# Swapping residues in a nanobody against holo-[acyl-carrier-protein] synthase

The target was holo-[acyl-carrier-protein] synthase from *Kocuria rhizophila*.

Target sequence: MIVGTGVDIVDIARFERQLERTPRLRERLFVPHERELAPRSLAARFAVKEAAAKALLAPPGMIWQDCWVSNDEHGAPHLHTTGTVARQQRARGVDTWHVSISHDGGMAVAFVVAEAQEGSRDD

Starting nanobody, numbered sequentially along the chain: DVQLQESGGGSVQAGGSLTLSCTASGLDFDFSWFGWYRQAPGKERELIATIFHTDIPNYKDSVQGRFIITRDNTGDNTKSTVTLQMNRLKPEDTAVYYCNTNDPISGDNTWGQGTRVTVSS

Predicted complex (target, then binder):
């Protein structure tokens, strides 16, 4: 059962300029191993985090470092959650994430589906 | 320090409209999200609308199609106005309405003091 969905679009050049203007932003948005990525990849990762927040209805007190993206051996993105995000994920009954990323025209696009197994719904 | 000020609350007959405003200052609003919450008497505060840095809105089902959230960043990213246009108001929309933002740099949530909306039958 789909609990929520989110889509987000990030202008890569604008995002890069904002990271340069606000150095602590990189640290606030990304876990250490994400911070080493090129701006194009960081923009995509941020798009995923925002899409996930939308799927969870942007809960108060969400810490952006409590979710992060990895790529598997085939390059497919996977969302990982802990702390504040995992708490909201559990509160919403979400146990599976699906993530898709695309780049085109100077934009990064992320689509996220939050899914619950049958019978995990809070009654 | 981030500061939020709500305005535009008041009394209206069912079927009427109101526009709430939230003026925000004190952070770089390009990466902030804003939410409108409401709290009816005896109920928990509920999120009803959000708008992210990309200006794509999301709505709770109970207000979808009636409420419109917009954000105006007219060239000064240290100040922003977020608006909630409320149409076809119902008595169950009676609540105190709060603006909220999450500062991506500090991680803090900032709340306004609230503005009261009363919808009469």
């Amino acid at each position: 059962m789909i609990v929520g969905t989110g889509v987000d679009i990030v202008d890569i050049a604008r995002f890069e300029r904002q990271l340069e203007r606000t150095p602590r932003l990189r640290e606030r948005l990304f876990v250490p191993h994400e911070r080493e990525l090129a701006p194009r990849s960081l923009a995509a990762r941020f798009a995923v985090k925002e899409a996930a927040a939308k799927a969870l209805l942007a809960p108060p007190g969400m810490i952006w470092q409590d979710c992060w993206v990895s790529n598997d051996e085939h390059g497919a993105p996977h969302l990982h959650t802990t702390g504040t995000v995992a708490r909201q994920q559990r509160a919403r009954g979400v146990d599976t994430w699906h993530v898709s990323i695309s780049h085109d025209g100077g934009m990064a696009v992320a689509f996220v589906v939050a899914e619950a197994q049958e019978g995990s719904r809070d009654d | 320090d981030v500061q939020l000020q709500e305005s535009g609350g008041g009394s209206v007959q069912a079927g009427g409209s109101l526009t709430l405003s939230c003026t925000a200052s004190g952070l770089d609003f390009d990466f902030s999200w804003f939410g409108w919450y409401r709290q009816a008497p005896g109920k928990e505060r509920e999120l009803i609308a959000t708008i992210f840095h990309t200006d794509i809105p999301n709505y709770k089902d109970s207000v979808q199609g009636r409420f419109i959230i917009t954000r105006d960043n007219t060239g000064d990213n240290t100040k922003s106005t977020v608006t909630l246009q409320m149409n076809r108001l119902k008595p169950e929309d009676t609540a105190v309405y709060y603006c909220n933002t999450n500062d991506p740099i500090s991680g803090d949530n900032t709340w306004g003091q609230g503005t009261r909306v009363t919808v009469s039958s």

All structures and binding outcomes here were computed, not measured.

## 1. P104A and S106Q

The prediction was that P104A and S106Q together weakened binding. In the nanobody's CDR3 loop, P104 had rested against target L25, and S106 had hydrogen-bonded through its backbone to target R28. The variant could not be placed reliably on the target, and neither swap could be blamed alone. The starting design remained the parent sequence.

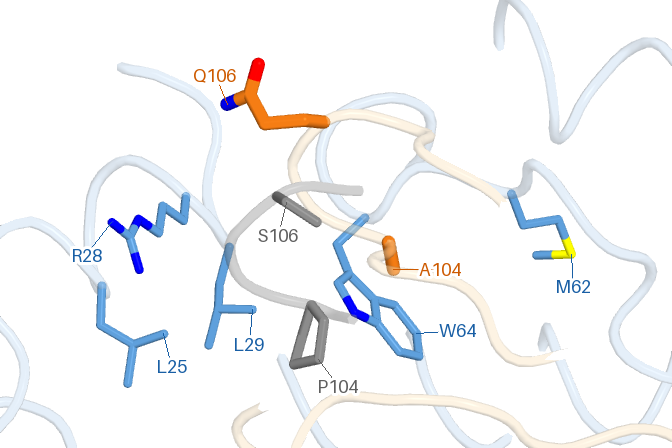
P104A and S106Q, with old side chains in gray, new ones in orange, and target residues including L25 and R28 in blue. The close-ups each come from a single predicted structure, whose polar contacts are dashed; the text goes by what most predictions agree on, which may be fewer bonds.

## 2. D28N

Given D28N, the variant was expected to bind better than the parent sequence. In CDR1, D28 had formed a salt bridge with target R21, whereas the neutral asparagine found no lasting partner. Binder T50 gained contact with target A58, but the contacts did not readily explain the improvement. D28N was carried forward.

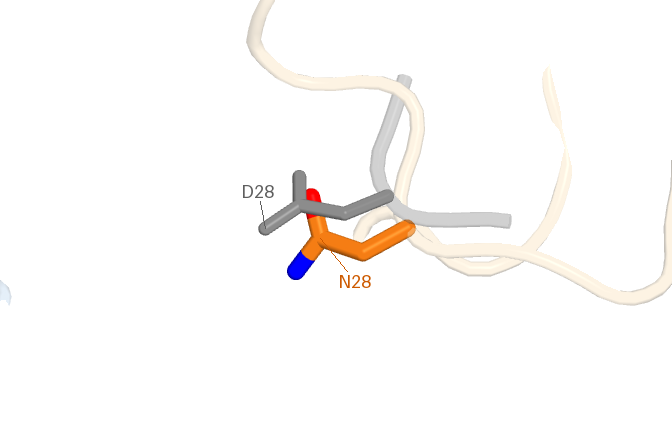
D28N, with the old binder laid onto the new pose and no target residue near enough to draw.

## 3. T54V and I56P

Carrying T54V and I56P, the modelled complex appeared far less stable than the parent's. In CDR2, T54 had hydrogen-bonded to target D8, and I56 had leaned on target I9. No convincing pose emerged for the variant. Valine lacks threonine's hydroxyl and proline constrains the backbone, so either could have been responsible. Both were dropped.

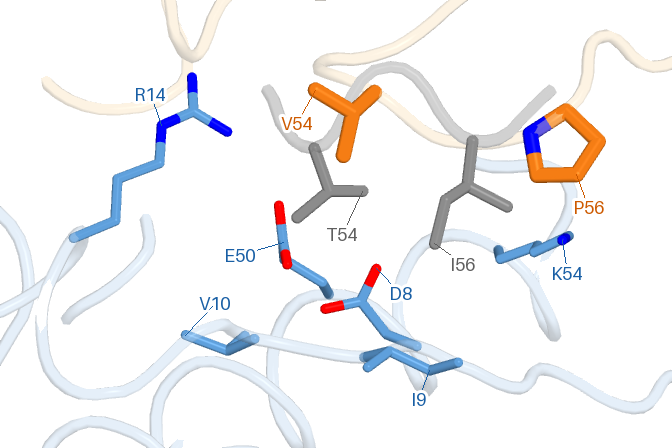
T54V and I56P near target D8, I9 and K54.

## 4. P104G

P104G was predicted to weaken binding greatly. In the parent sequence, P104 lay against target W64, and their backbones shared a hydrogen bond. Glycine left the nanobody's placement uncertain. As with the earlier alanine, losing the proline ring may have removed packing and loosened CDR3. Proline stayed.

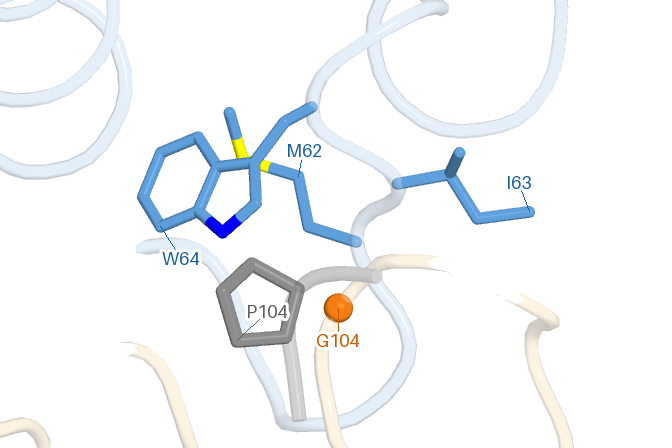
P104G beside target M62, I63 and W64.

## 5. N109L

With N109L, the variant was expected to fall short of the parent sequence in binding. Both side chains touched target P60 from CDR3, but contacts changed elsewhere. Binder T50 and F52 left target A58, and binder N102 lost its hydrogen bond to the backbone of target G61. A new bond from binder N58 to the backbone of target K54 apparently did not compensate, and the swap was discarded.

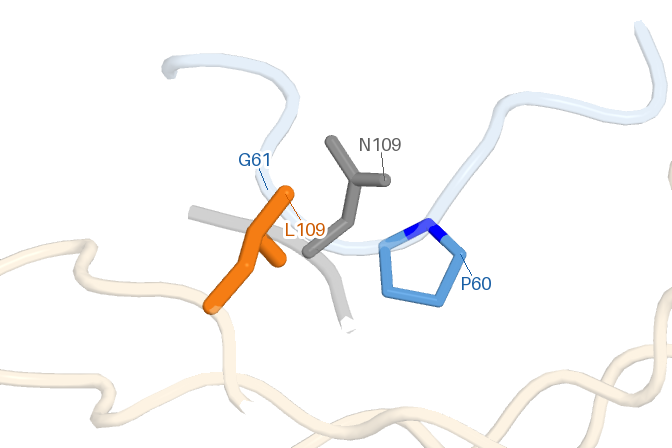
N109L beside target P60 and G61.

## 6. I105P

The computed complex looked far less stable with I105P. This CDR3 isoleucine had nestled against target R28 and L29, while the variant had no dependable pose. Proline has less reach and no backbone NH, and placing it directly after binder P104 may have distorted the loop. I105 was retained.

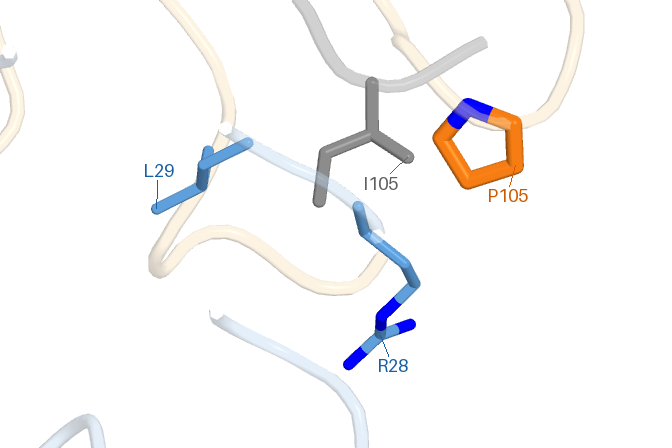
I105P near target R28 and L29, with the variant laid onto the earlier design's pose.

## 7. N100T

The prediction for N100T was much weaker binding. N100, in CDR3, had only grazed target P60, and threonine made no consistent target contact. So small a difference did not explain the large penalty, though asparagine might have supported the loop's shape. The parent sequence stood.

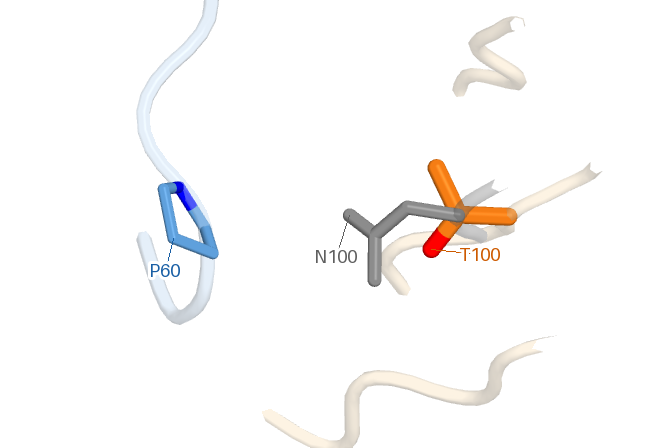
N100T near target P60.

## 8. W33R

Given W33R, the variant was expected to surpass the parent sequence in binding. The CDR1 tryptophan had rested on target A58. Arginine instead formed a salt bridge with target E50, hydrogen-bonded to the backbones of target P60 and M62, and lay against target P60 and W64. Its long chain and charged tip probably suited a patch offering both an acid and backbone carbonyls.

The pose also shifted. The backbone of binder N28 bonded to target Q18, and binder F29 met target Q18 and L25. Meanwhile, binder F31, L47 and T54 lost their respective contacts with target L25, L57 and D8. W33R joined the parent sequence.

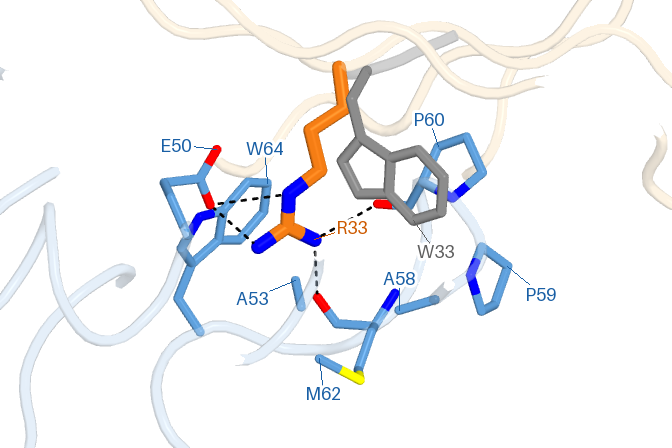
W33R among target E50, A58, P60, M62 and W64.

## 9. N102W

Carrying N102W, the modelled complex appeared far less stable than the parent's. This CDR3 position traded contact with target G61 for P60. Although binder F52 reached target E50, binder R33 lost its bond to the backbone of target M62, and binder Y37 and N58 left target P60 and L57, respectively. The bulky ring may have crowded this target loop, and it was not kept.

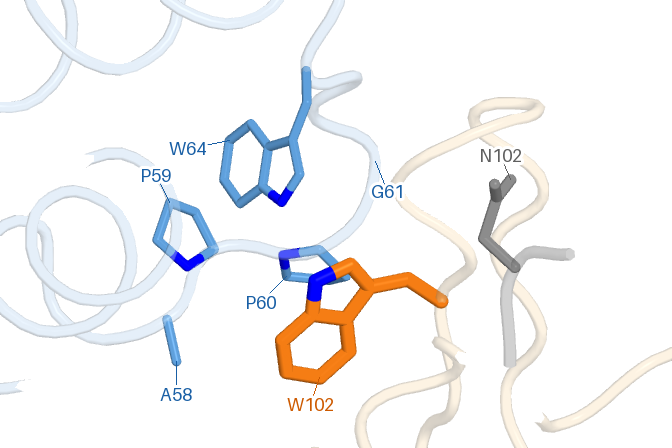
N102W beside target P60, G61 and W64.

## 10. H53N

H53N was predicted to weaken binding sharply. In CDR2, H53 had both pressed against and hydrogen-bonded to target D8, whereas asparagine merely brushed target R14. Asparagine can also donate hydrogen bonds, but it probably lacked the reach needed here. Histidine stayed.

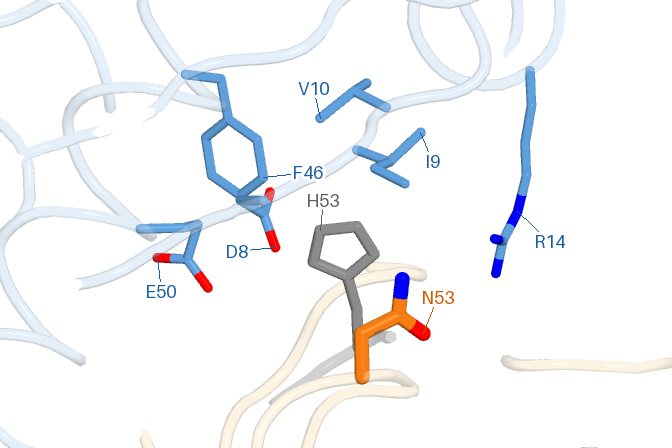
H53N near target D8, R14 and E50.

## 11. F31Y

With F31Y, the variant was expected to bind about as well as the parent sequence. F31, in CDR1, had sat among target R14, F15, Q18 and F46. Tyrosine kept all but the R14 contact and added a hydrogen bond to the backbone of target F15. The gain and loss seemed to balance, so the parent sequence was unchanged.

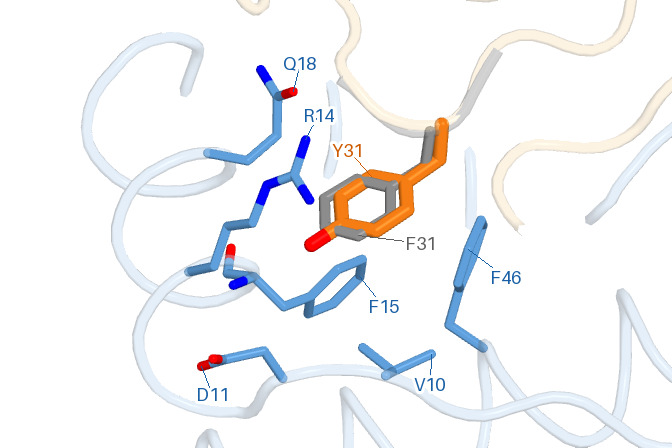
F31Y among target R14, F15, Q18 and F46.

## 12. F31M and T50V

Carrying F31M and T50V, the computed complex appeared about as stable as the parent's. Methionine retained target R14, F15 and F46 but not Q18. In CDR2, valine settled against target P60, which threonine had only skimmed.

Binder F29 exchanged target W64 for F15, and binder I105 gained target R24. However, binder N28 lost its bond to target Q18, and binder D30 its salt bridge with target R21. Position 31 seemed tolerant of large, mostly nonpolar side chains, although the swaps could have offset each other. Neither was kept.

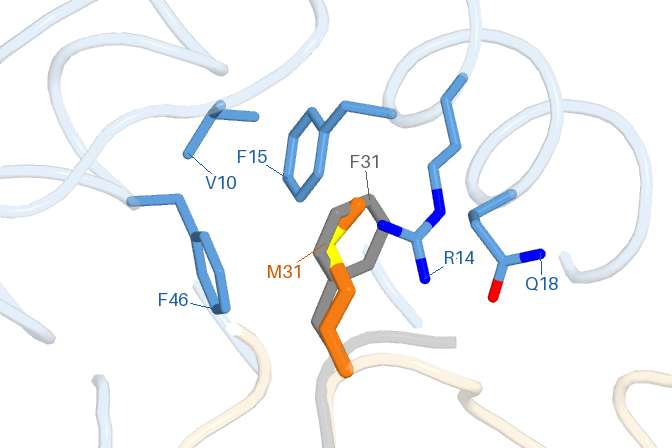
F31M among target R14, F15, Q18 and F46.

## 13. G35F and I56T

The prediction was that G35F and I56T together strengthened binding. In CDR1, phenylalanine filled in against target P60, which glycine had scarcely reached. In CDR2, threonine turned a glancing contact with target K54 into packing and a hydrogen bond.

Framework residue L47 replaced binder Y37 against target P60, while binder N58 met target A58 and bonded to the backbone of target L57. Either the added nonpolar surface or the new hydroxyl could have helped, and both swaps were carried forward.

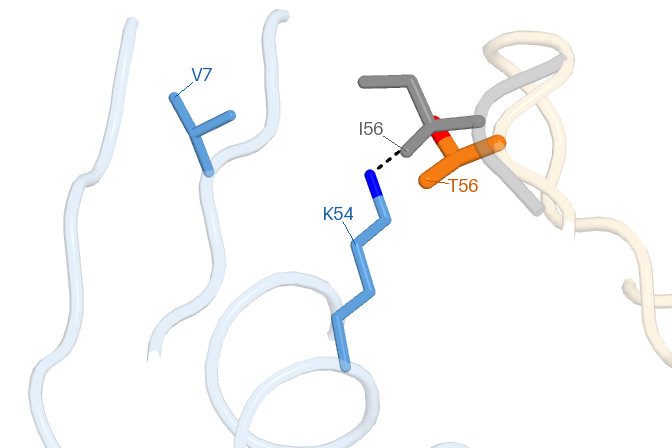
I56T beside target V7 and K54.

## 14. D30L

Given D30L, the variant was expected to fall far short of the parent sequence in binding. In CDR1, D30 had formed salt bridges with target R14 and R21 and bonded through its backbone to target Q18. Leucine kept only the packing against R14. Binder H53 gained target F46, but binder N28 and F29 lost target Q18, and F29 also left target L25. Removing the charge probably unseated the loop, and the swap was dropped.

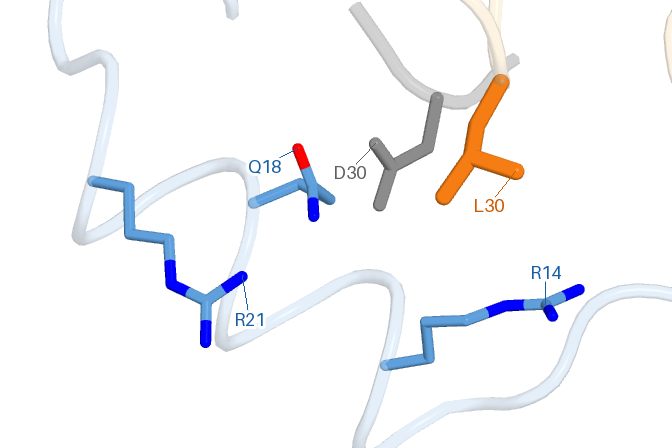
D30L near target R14, Q18 and R21.

## 15. D30W

With D30W, the modelled complex appeared far less stable than the parent's. Tryptophan spread across target R14, F15, Q18 and F46, and binder F31 gained target L25 and L29. Yet the salt bridges vanished, and binder N28 and F29 suffered the same losses as with leucine. Extra packing apparently could not replace an acid between these arginines, so D30 stayed.

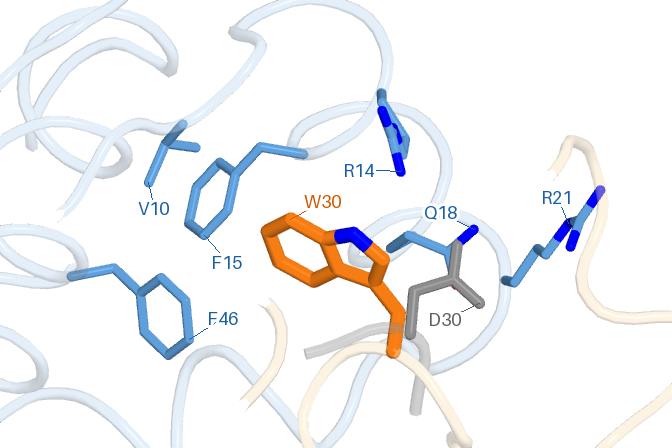
D30W among target R14, F15, Q18, R21 and F46.

## The final design

The best design carried D28N, W33R, G35F and I56T. It was predicted to bind far better than the starting nanobody, with a confidently modelled interface.

Final sequence: DVQLQESGGGSVQAGGSLTLSCTASGLNFDFSRFFWYRQAPGKERELIATIFHTDTPNYKDSVQGRFIITRDNTGDNTKSTVTLQMNRLKPEDTAVYYCNTNDPISGDNTWGQGTRVTVSS

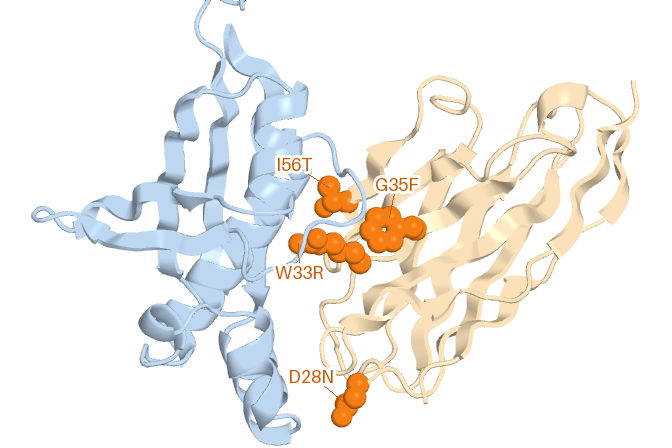
The whole final complex, with the target in pale blue, the binder in pale orange and side chains changed from the start as orange spheres.

## What this target wants

The predictions favored complementary charges in CDR1, with an acid at binder position 30 for target R14 and R21, and arginine at 33 for target E50 and the nearby backbone. They also favored large, mostly nonpolar side chains at binder positions 29 and 31, around target F46, and asparagine over aspartate at 28.

In CDR2, the preferred arrangement placed binder F52 against target A53, K54 and A58, with binder H53 bonding to target D8. Binder F35 against target P60 and binder T56 bonding to target K54 were favored as a pair. In CDR3, rigid P104 and hydrophobic I105 held the region around target L25 and R28.

The predictions argued against hydrophobic replacements at binder position 30, asparagine at 53, threonine at 100, tryptophan at 102, glycine at 104, proline at 105 and leucine at 109. They also disfavored P104A with S106Q, and T54V with I56P.